Interviewer: A tryptophan on a helix stands out at this site on the target, a response regulatory domain-containing protein from the Rhizobium/Agrobacterium group.

The target sequence is: MIDNPPAKRILVVEDEVWLAIELEDALREGGFDVIGPAASVRQALSLLNDERPDAAVLDVTLGGEKVTPVALLLKSIGIPFVLASASDAAELARHDCLADARNLGKPTDLVKLVEVVRGL

The starting binder, a nanobody, is: QVQLQESGGGLVQPGSSLRLSCAASGFTSSDSALHWVRQAPGKGPEWVSSIYPKNDRENYATSVKGRFSISRDNPSKTLYLQMNSLRPEDSAVYYCAAHVGYRRGGRYRYRLYRGQGTQVTVSS

Predicted starting complex, target first:
């Protein structure tokens, strides 16, 4: 029996293409597989209908939309997530599903991102 | 000294094919994820396709699946995008990009590099 489990699968939700590429590449270099990246709430929800990630990395604002429907779904099915957002703590606190989530900020420290995701 | 140079763009009719090339130098391209991103005038950039190191897994945007194919030739350090069944909405400047990791001061860091782009115009 092979003692080498498959890579954990991380959903990435980010609407800025160059940032999404950086997040994905850092996670893959860290030994993860990536679902997405998804650039919108609709795309992220569609991916979640087809696949179950082990964790997620979410931007809070996607083209003028909040990521809250995605965060609510992830919580309801028990999938942990972190935020990679420029939003401050007061803005995040206005949304119960985001208030307690760890926010790594923007610009995101990609080494720290990989370390945090590994601990989820 | 990381350099990426796109070529192969042009003016073609709908339904035509083109193959874009990206010559890479100044880093170990076989160890890097490589990407195609396009940008039409007045629009934000749109991810097109990626190819990843180790297992050469490919990924595609929904808008190009089944029509575009990404590949690389590691000996020549060249990334390709084969574009078939081209449509007017595929018109854009196409960029290749590499996310290159390096160590600085004992810390591992990343930098994204991209070329100057090559223009693809699909017009009837």
């Amino acid at each position: 029996m092979i003692d080498n489990p498959p890579a954990k699968r991380i959903l990435v939700v980010e609407d800025e293409v160059w940032l999404a590429i950086e997040l994905e590449d850092a996670l893959r270099e860290g030994g993860f597989d990536v679902i997405g990246p998804a650039a919108s709430v609709r795309q992220a929800l569609s991916l979640l209908n087809d696949e179950r990630p082990d964790a997620a990395v979410l931007d809070v604002t996607l083209g003028g939309e909040k990521v809250t429907p995605v965060a609510l779904l992830l919580k309801s099915i028990g999938i942990p997530f972190v935020l990679a957002s420029a939003s401050d703590a007061a803005e995040l606190a206005r949304h119960d599903c985001l208030a307690d989530a760890r926010n790594l900020g923007k610009p995101t420290d990609l080494v720290k991102l990989v370390e945090v995701v590994r601990g989820l | 000294q990381v350099q990426l140079q796109e070529s192969g763009g042009g003016l073609v009719q709908p339904g035509s094919s083109l193959r874009l090339s990206c010559a890479a130098s100044g880093f170990t391209s076989s160890d890097s994820a490589l990407h195609w991103v396009r940008q039409a005038p007045g629009k934000g950039p749109e991810w097109v396709s990626s190819i990843y190191p180790k297992n050469d897994r490919e990924n595609y945007a929904t808008s190009v699946k089944g029509r575009f194919s990404i590949s690389r030739d590691n000996p020549s350090k060249t990334l390709y995008l084969q574009m078939n069944s081209l449509r007017p909405e595929d018109s854009a400047v196409y960029y290749c990009a590499a996310h290159v990791g390096y160590r600085r001061g004992g810390r591992y860091r990343y930098r994204l590099y991209r070329g100057q782009g090559t223009q693809v115009t699909v017009s009837s």

How do they meet?

Designer: Every structure here is computed, and every effect comes from comparing predicted interfaces, with nothing measured. Numbering runs sequentially along each chain, without an antibody scheme. The target's Trp18 lies against the binder's framework residues Val37, Pro45 and Arg114, and against Ala97 and Leu112 of CDR3. The target helix continues through Ile21 into a charged stretch with Glu24, Asp25, Arg28 and Glu29. This nanobody is our template until a candidate outranks it.

Interviewer: What does R57K do in CDR2?

Designer: It ranks about the same, so the template stays. The binder's Arg57 forms a salt bridge with the target's Asp33 but sits near the target's Arg28, another positive charge. Lysine loses the bridge and keeps that neighbour, suggesting the bridge contributes little.

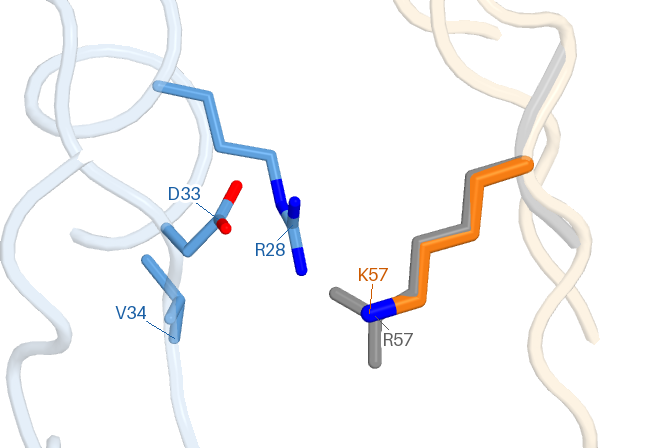
R57K is shown with the old side chain in gray, the new one in orange, and target residues Arg28, Asp33 and Val34 in blue. Each close-up shows one of several predicted models, with close polar atoms joined by dashes; only those that persist from model to model count as bonds in the text.

Interviewer: And reversing the charge with R57D?

Designer: Predicted binding is essentially unchanged, and arginine stays. Aspartate removes the like-charge pairing, but also gives up the salt bridge and finds no lasting partner on the target.

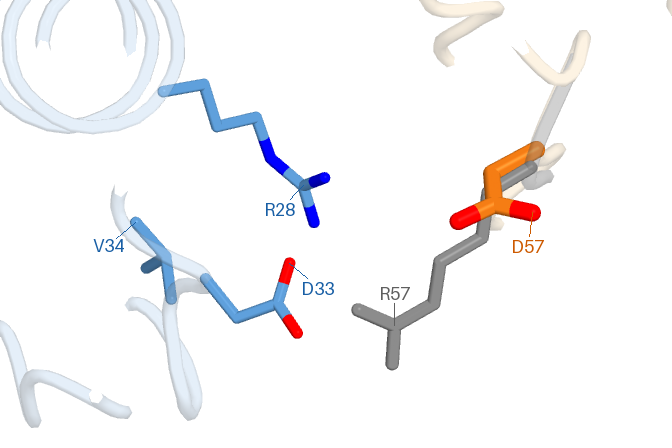
R57D is shown beside target residues Arg28, Asp33 and Val34.

Interviewer: What about A97L, at the base of CDR3?

Designer: That edit is expected to hurt and is dropped. The binder's Ala97 rests against the target's Trp18, whereas with leucine the model cannot place the nanobody reliably. I infer that there is room for little more than a methyl group.

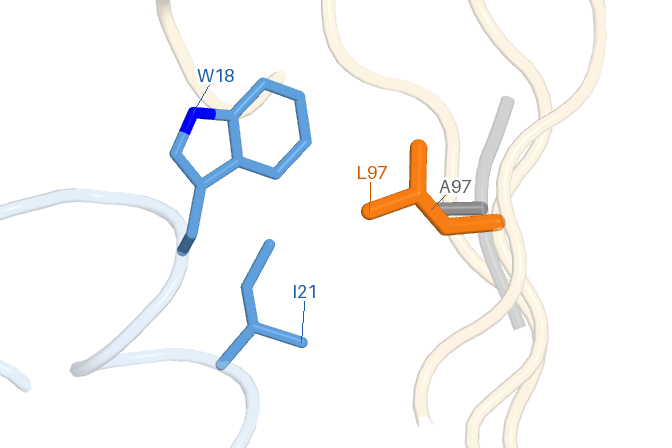
A97L is shown with target residues Trp18 and Ile21.

Interviewer: How does Y52D fare in CDR2?

Designer: It ranks lower, so tyrosine stays. The binder's Tyr52 hydrogen-bonds to the target's Glu24 and lies against both that residue and Arg28. The candidate has no dependable pose, but aspartate plausibly lacks the reach and brings negative charge toward an acidic patch.

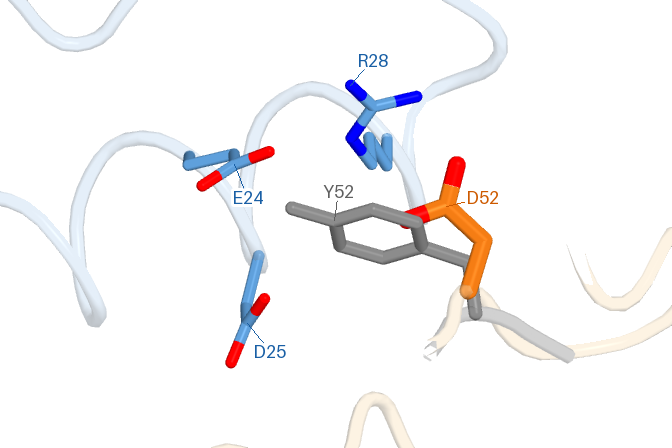
Y52D is laid onto the earlier design's pose, near target residues Glu24, Asp25 and Arg28.

Interviewer: What happens with G101S in CDR3?

Designer: It is predicted to improve binding and becomes the template. Glycine makes no consistent contact, while serine touches the target's Glu29 and hydrogen-bonds to it. A small hydroxyl suits a carboxylate, which probably explains the gain.

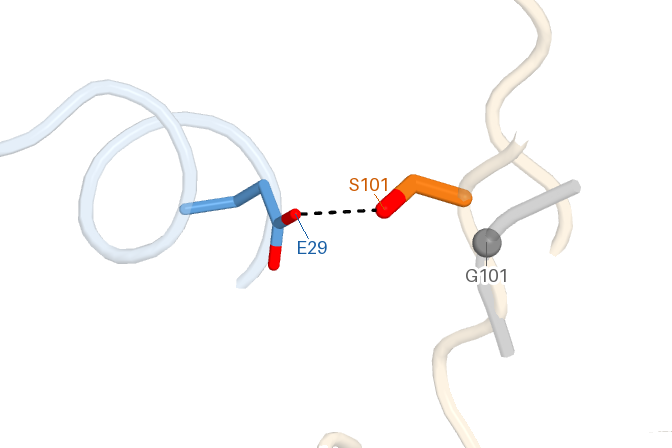
G101S is shown next to the target's Glu29.

Interviewer: With serine in place, what does A97F do?

Designer: This candidate is far less likely to bind, by the model, and alanine stays. Its contact with the target's Trp18 gives way to an uncertain placement of the whole binder. As with leucine, crowding is the likely cause.

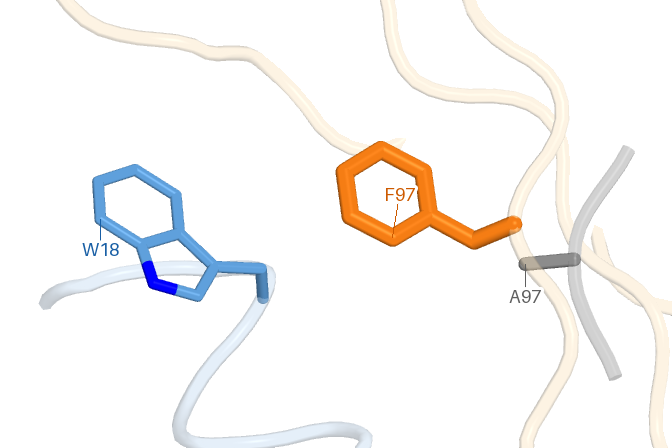
A97F is shown with the target's Trp18.

Interviewer: How about A33V+R57E, across CDR1 and CDR2?

Designer: The pair ranks lower and is set aside. Binder position 33 only grazes the target's Asp25, as alanine or valine. Glu57 ends the like-charge pairing with the target's Arg28 but gains no steady contact. Elsewhere, the binder's Val37 and Tyr52 lose their packing against the target's Val17 and Glu24, respectively. Those losses may matter, but neither edit can be blamed alone.

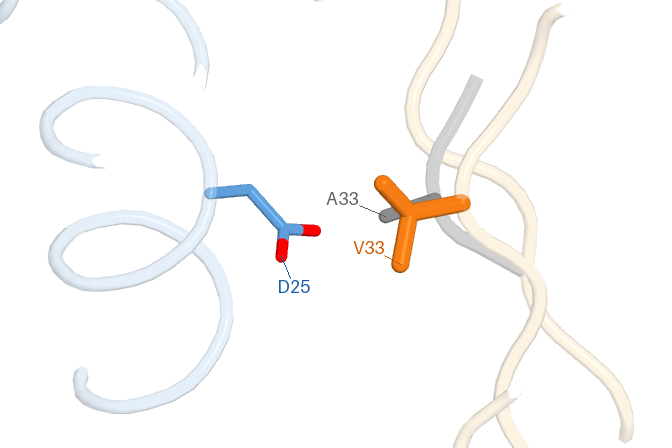
A33V is shown beside the target's Asp25.

Interviewer: And H99E+Y110I, both in CDR3?

Designer: Together they are predicted to impair binding severely, so neither is kept. In the template, His99 lies against the target's Asp25, and Tyr110 covers the target's Ala26, Glu29 and Leu110. No trustworthy complex emerges for the candidate. Repulsion between acids, loss of the broad ring, or both could be responsible.

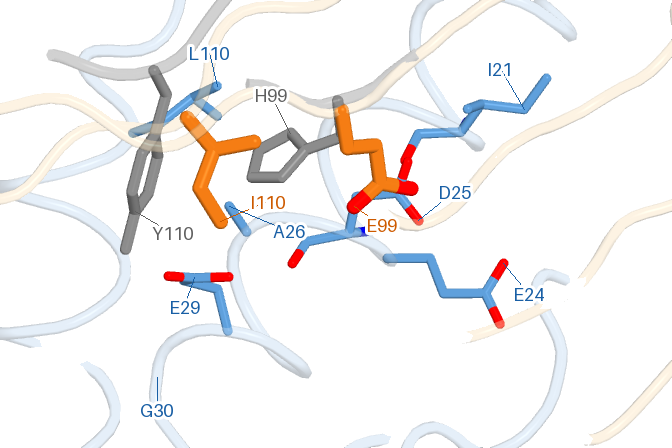
H99E+Y110I is laid onto the earlier design's pose, with target residues including Asp25, Ala26, Glu29 and Leu110.

Interviewer: What does R57N give?

Designer: A candidate that ranks higher and takes over as the template. Arginine sits near the target's Arg28, while neutral asparagine has no regular contact. Relief of repulsion may contribute, but aspartate removes it too, without a gain on the starting template, so the contacts don't fully explain this.

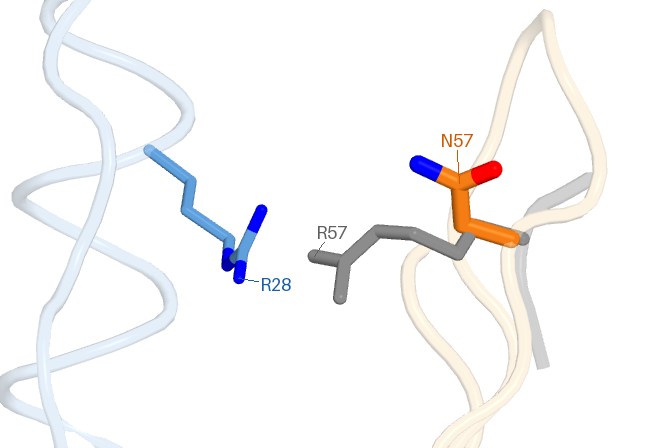
R57N is shown near the target's Arg28.

Interviewer: What about a different ring, with Y52H?

Designer: It is expected to hurt, and the template keeps tyrosine. The hydrogen bond to the target's Glu24 and the packing against Arg28 dwindle to glancing contacts with those residues and Asp25. Histidine seems too short to do the same job.

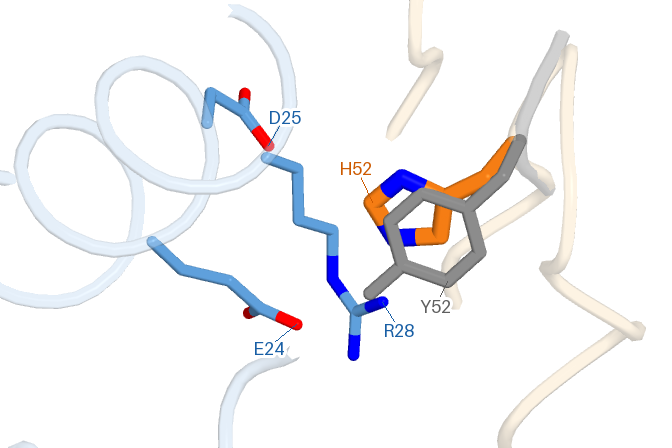
Y52H is shown with target residues Glu24, Asp25 and Arg28.

Interviewer: How does H99E+Y110T compare?

Designer: It ranks far lower and is dropped. In this template, His99 meets the target's Asp25 and hydrogen-bonds to Glu29, while Tyr110 spans the target's Ala26, Glu29, Leu110 and Val111. The model settles on no convincing arrangement for the candidate. Again an acid probably faces acids while a large side chain shrinks, and the effects can't be separated.

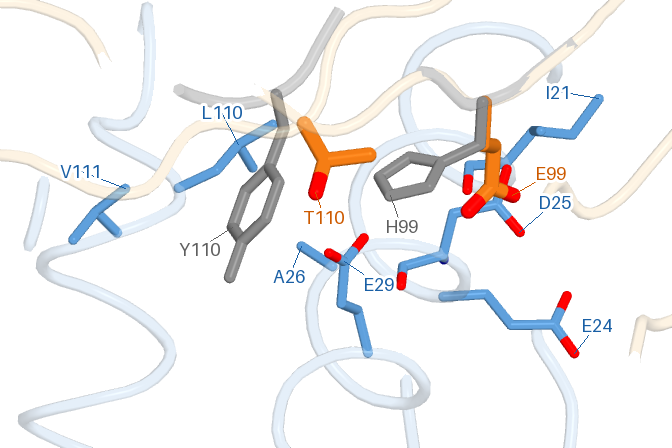
H99E+Y110T is laid onto the earlier design's pose, with target residues including Asp25, Glu29, Leu110 and Val111.

Interviewer: And Y110L by itself?

Designer: Binding becomes much less likely, by the model, so tyrosine stays. Leucine retains contact with the target's Ala26 but loses Glu29, Leu110 and Val111, and the binder shifts. This isolates the position, and suggests that the ring's breadth bridges the two helical stretches in a way that hydrophobicity alone cannot.

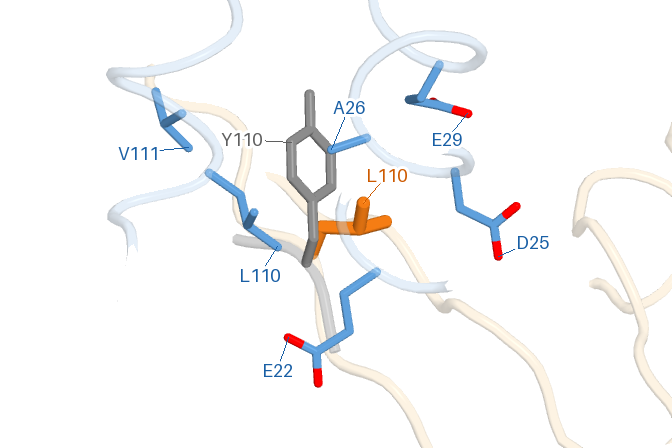
Y110L is shown among target residues including Ala26, Glu29, Leu110 and Val111.

Interviewer: What comes of Y52E+L112Y?

Designer: That combination is predicted to impair binding and isn't carried forward. Glu52 loses tyrosine's hold on the target's Glu24 and Arg28. The binder's Leu112 nestles against the target's Trp18, Ile21 and Glu22, whereas Tyr112 meets Val17, Ala20, Ile21 and Pro37, with a backbone hydrogen bond to Glu24. These contacts belong to a different pose, so they don't show that tyrosine fits the original spot, or which edit causes the decline.

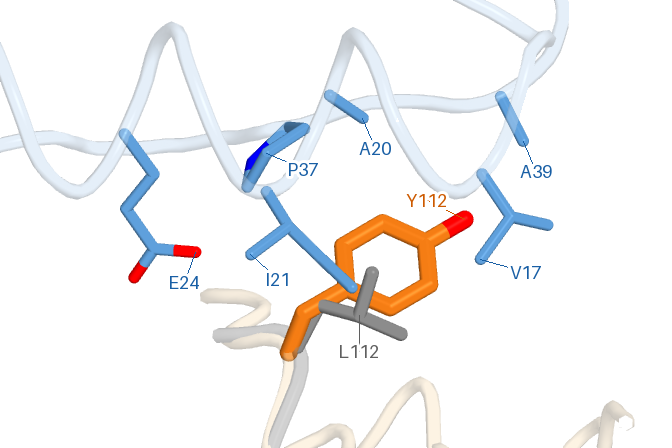
L112Y is shown with the old binder laid onto the new pose, near target residues including Val17, Ala20, Ile21, Glu24 and Pro37.

Interviewer: Where does Y52N+S101E rank?

Designer: Far below the template, which stays. It replaces the binder's hydrogen-bond donors to the target's Glu24 and Glu29, and its own pose is too uncertain to read. Asparagine may fall short and glutamate may repel Glu29, though their shares are unknown.

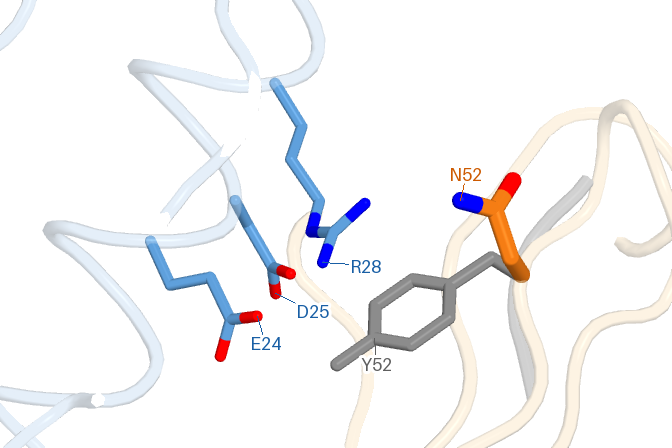
Y52N is laid onto the earlier design's pose, beside target residues Glu24, Asp25 and Arg28.

Interviewer: What about N57E+Y108P?

Designer: The pair is expected to help, and both edits enter the template. Where asparagine has no partner, Glu57 forms a salt bridge with the target's Arg28. In CDR3, Pro108 sits against the target's Val111, which tyrosine only brushes. Either could supply the gain. Glu57 makes no such bridge in A33V+R57E, so its role appears to depend on context.

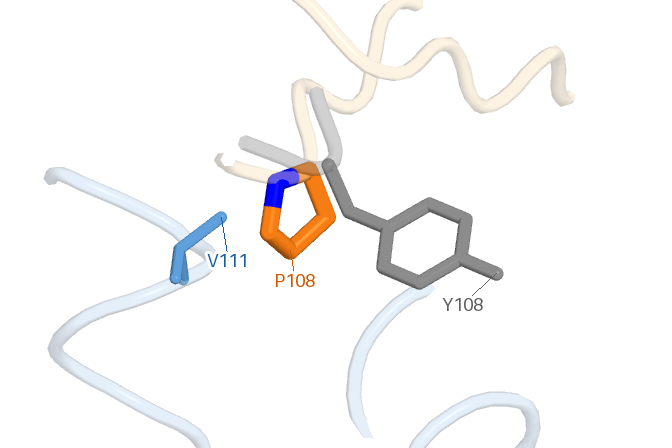
Y108P is shown with the target's Val111.

Interviewer: And A33G+P108L?

Designer: It ranks lower, leaving the template unchanged. Binder position 33 still skims the target's Asp25 and position 108 still meets Val111, so the local contacts explain little. Elsewhere, the binder's His99 gains contact with the target's Glu22, but Trp47 and Leu112 lose the target's Ile21, and Tyr95 loses Trp18. The pair may loosen the hydrophobic centre of the interface.

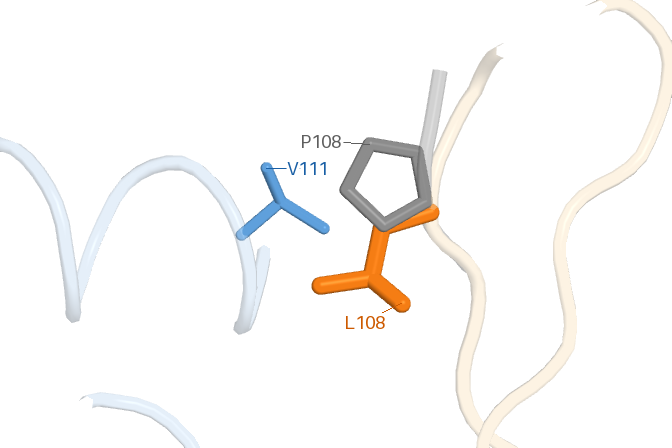
P108L is shown beside the target's Val111.

Interviewer: Which candidate is best overall?

Designer: The one carrying R57E+G101S+Y108P. It ranks far higher than the start, and its predicted interface is confident.

Its sequence is: QVQLQESGGGLVQPGSSLRLSCAASGFTSSDSALHWVRQAPGKGPEWVSSIYPKNDEENYATSVKGRFSISRDNPSKTLYLQMNSLRPEDSAVYYCAAHVSYRRGGRPRYRLYRGQGTQVTVSS

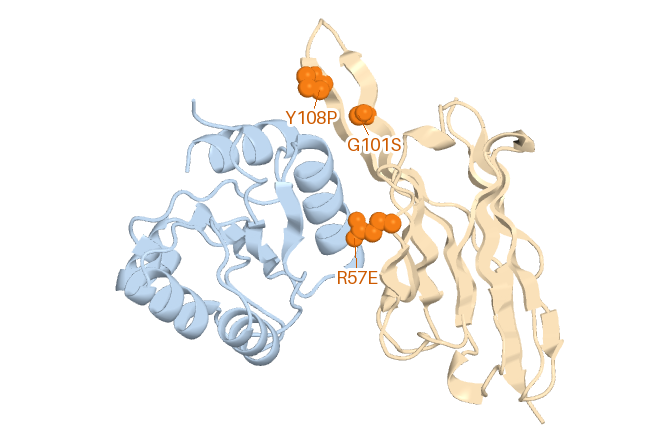
The whole final complex is shown with the target in pale blue, the binder in pale orange, and side chains that differ from the start as orange spheres.

Interviewer: So what does this target want from a binder?

Designer: The predictions favor a close, largely hydrophobic fit around the target's Val17, Trp18 and Ile21. The binder supplies it through Val37, Pro45, Trp47, Tyr95, Leu112 and Arg114, with a small alanine at 97.

Along the charged stretch, they favor hydrogen-bond donors facing the target's acids: the binder's His35 for Asp25, Tyr52 for Glu24, and His99 and Ser101 for Glu29. A broad tyrosine at binder position 110 reaches across to the target's Leu110 and Val111. The binder's Glu57, opposite Arg28, and Pro108, against Val111, are favored as a pair.

They argue against bulk at binder position 97 and smaller replacements for the tyrosines at 52 and 110. Acids at 99 or 101 also look unwise, though that evidence comes only from combined edits.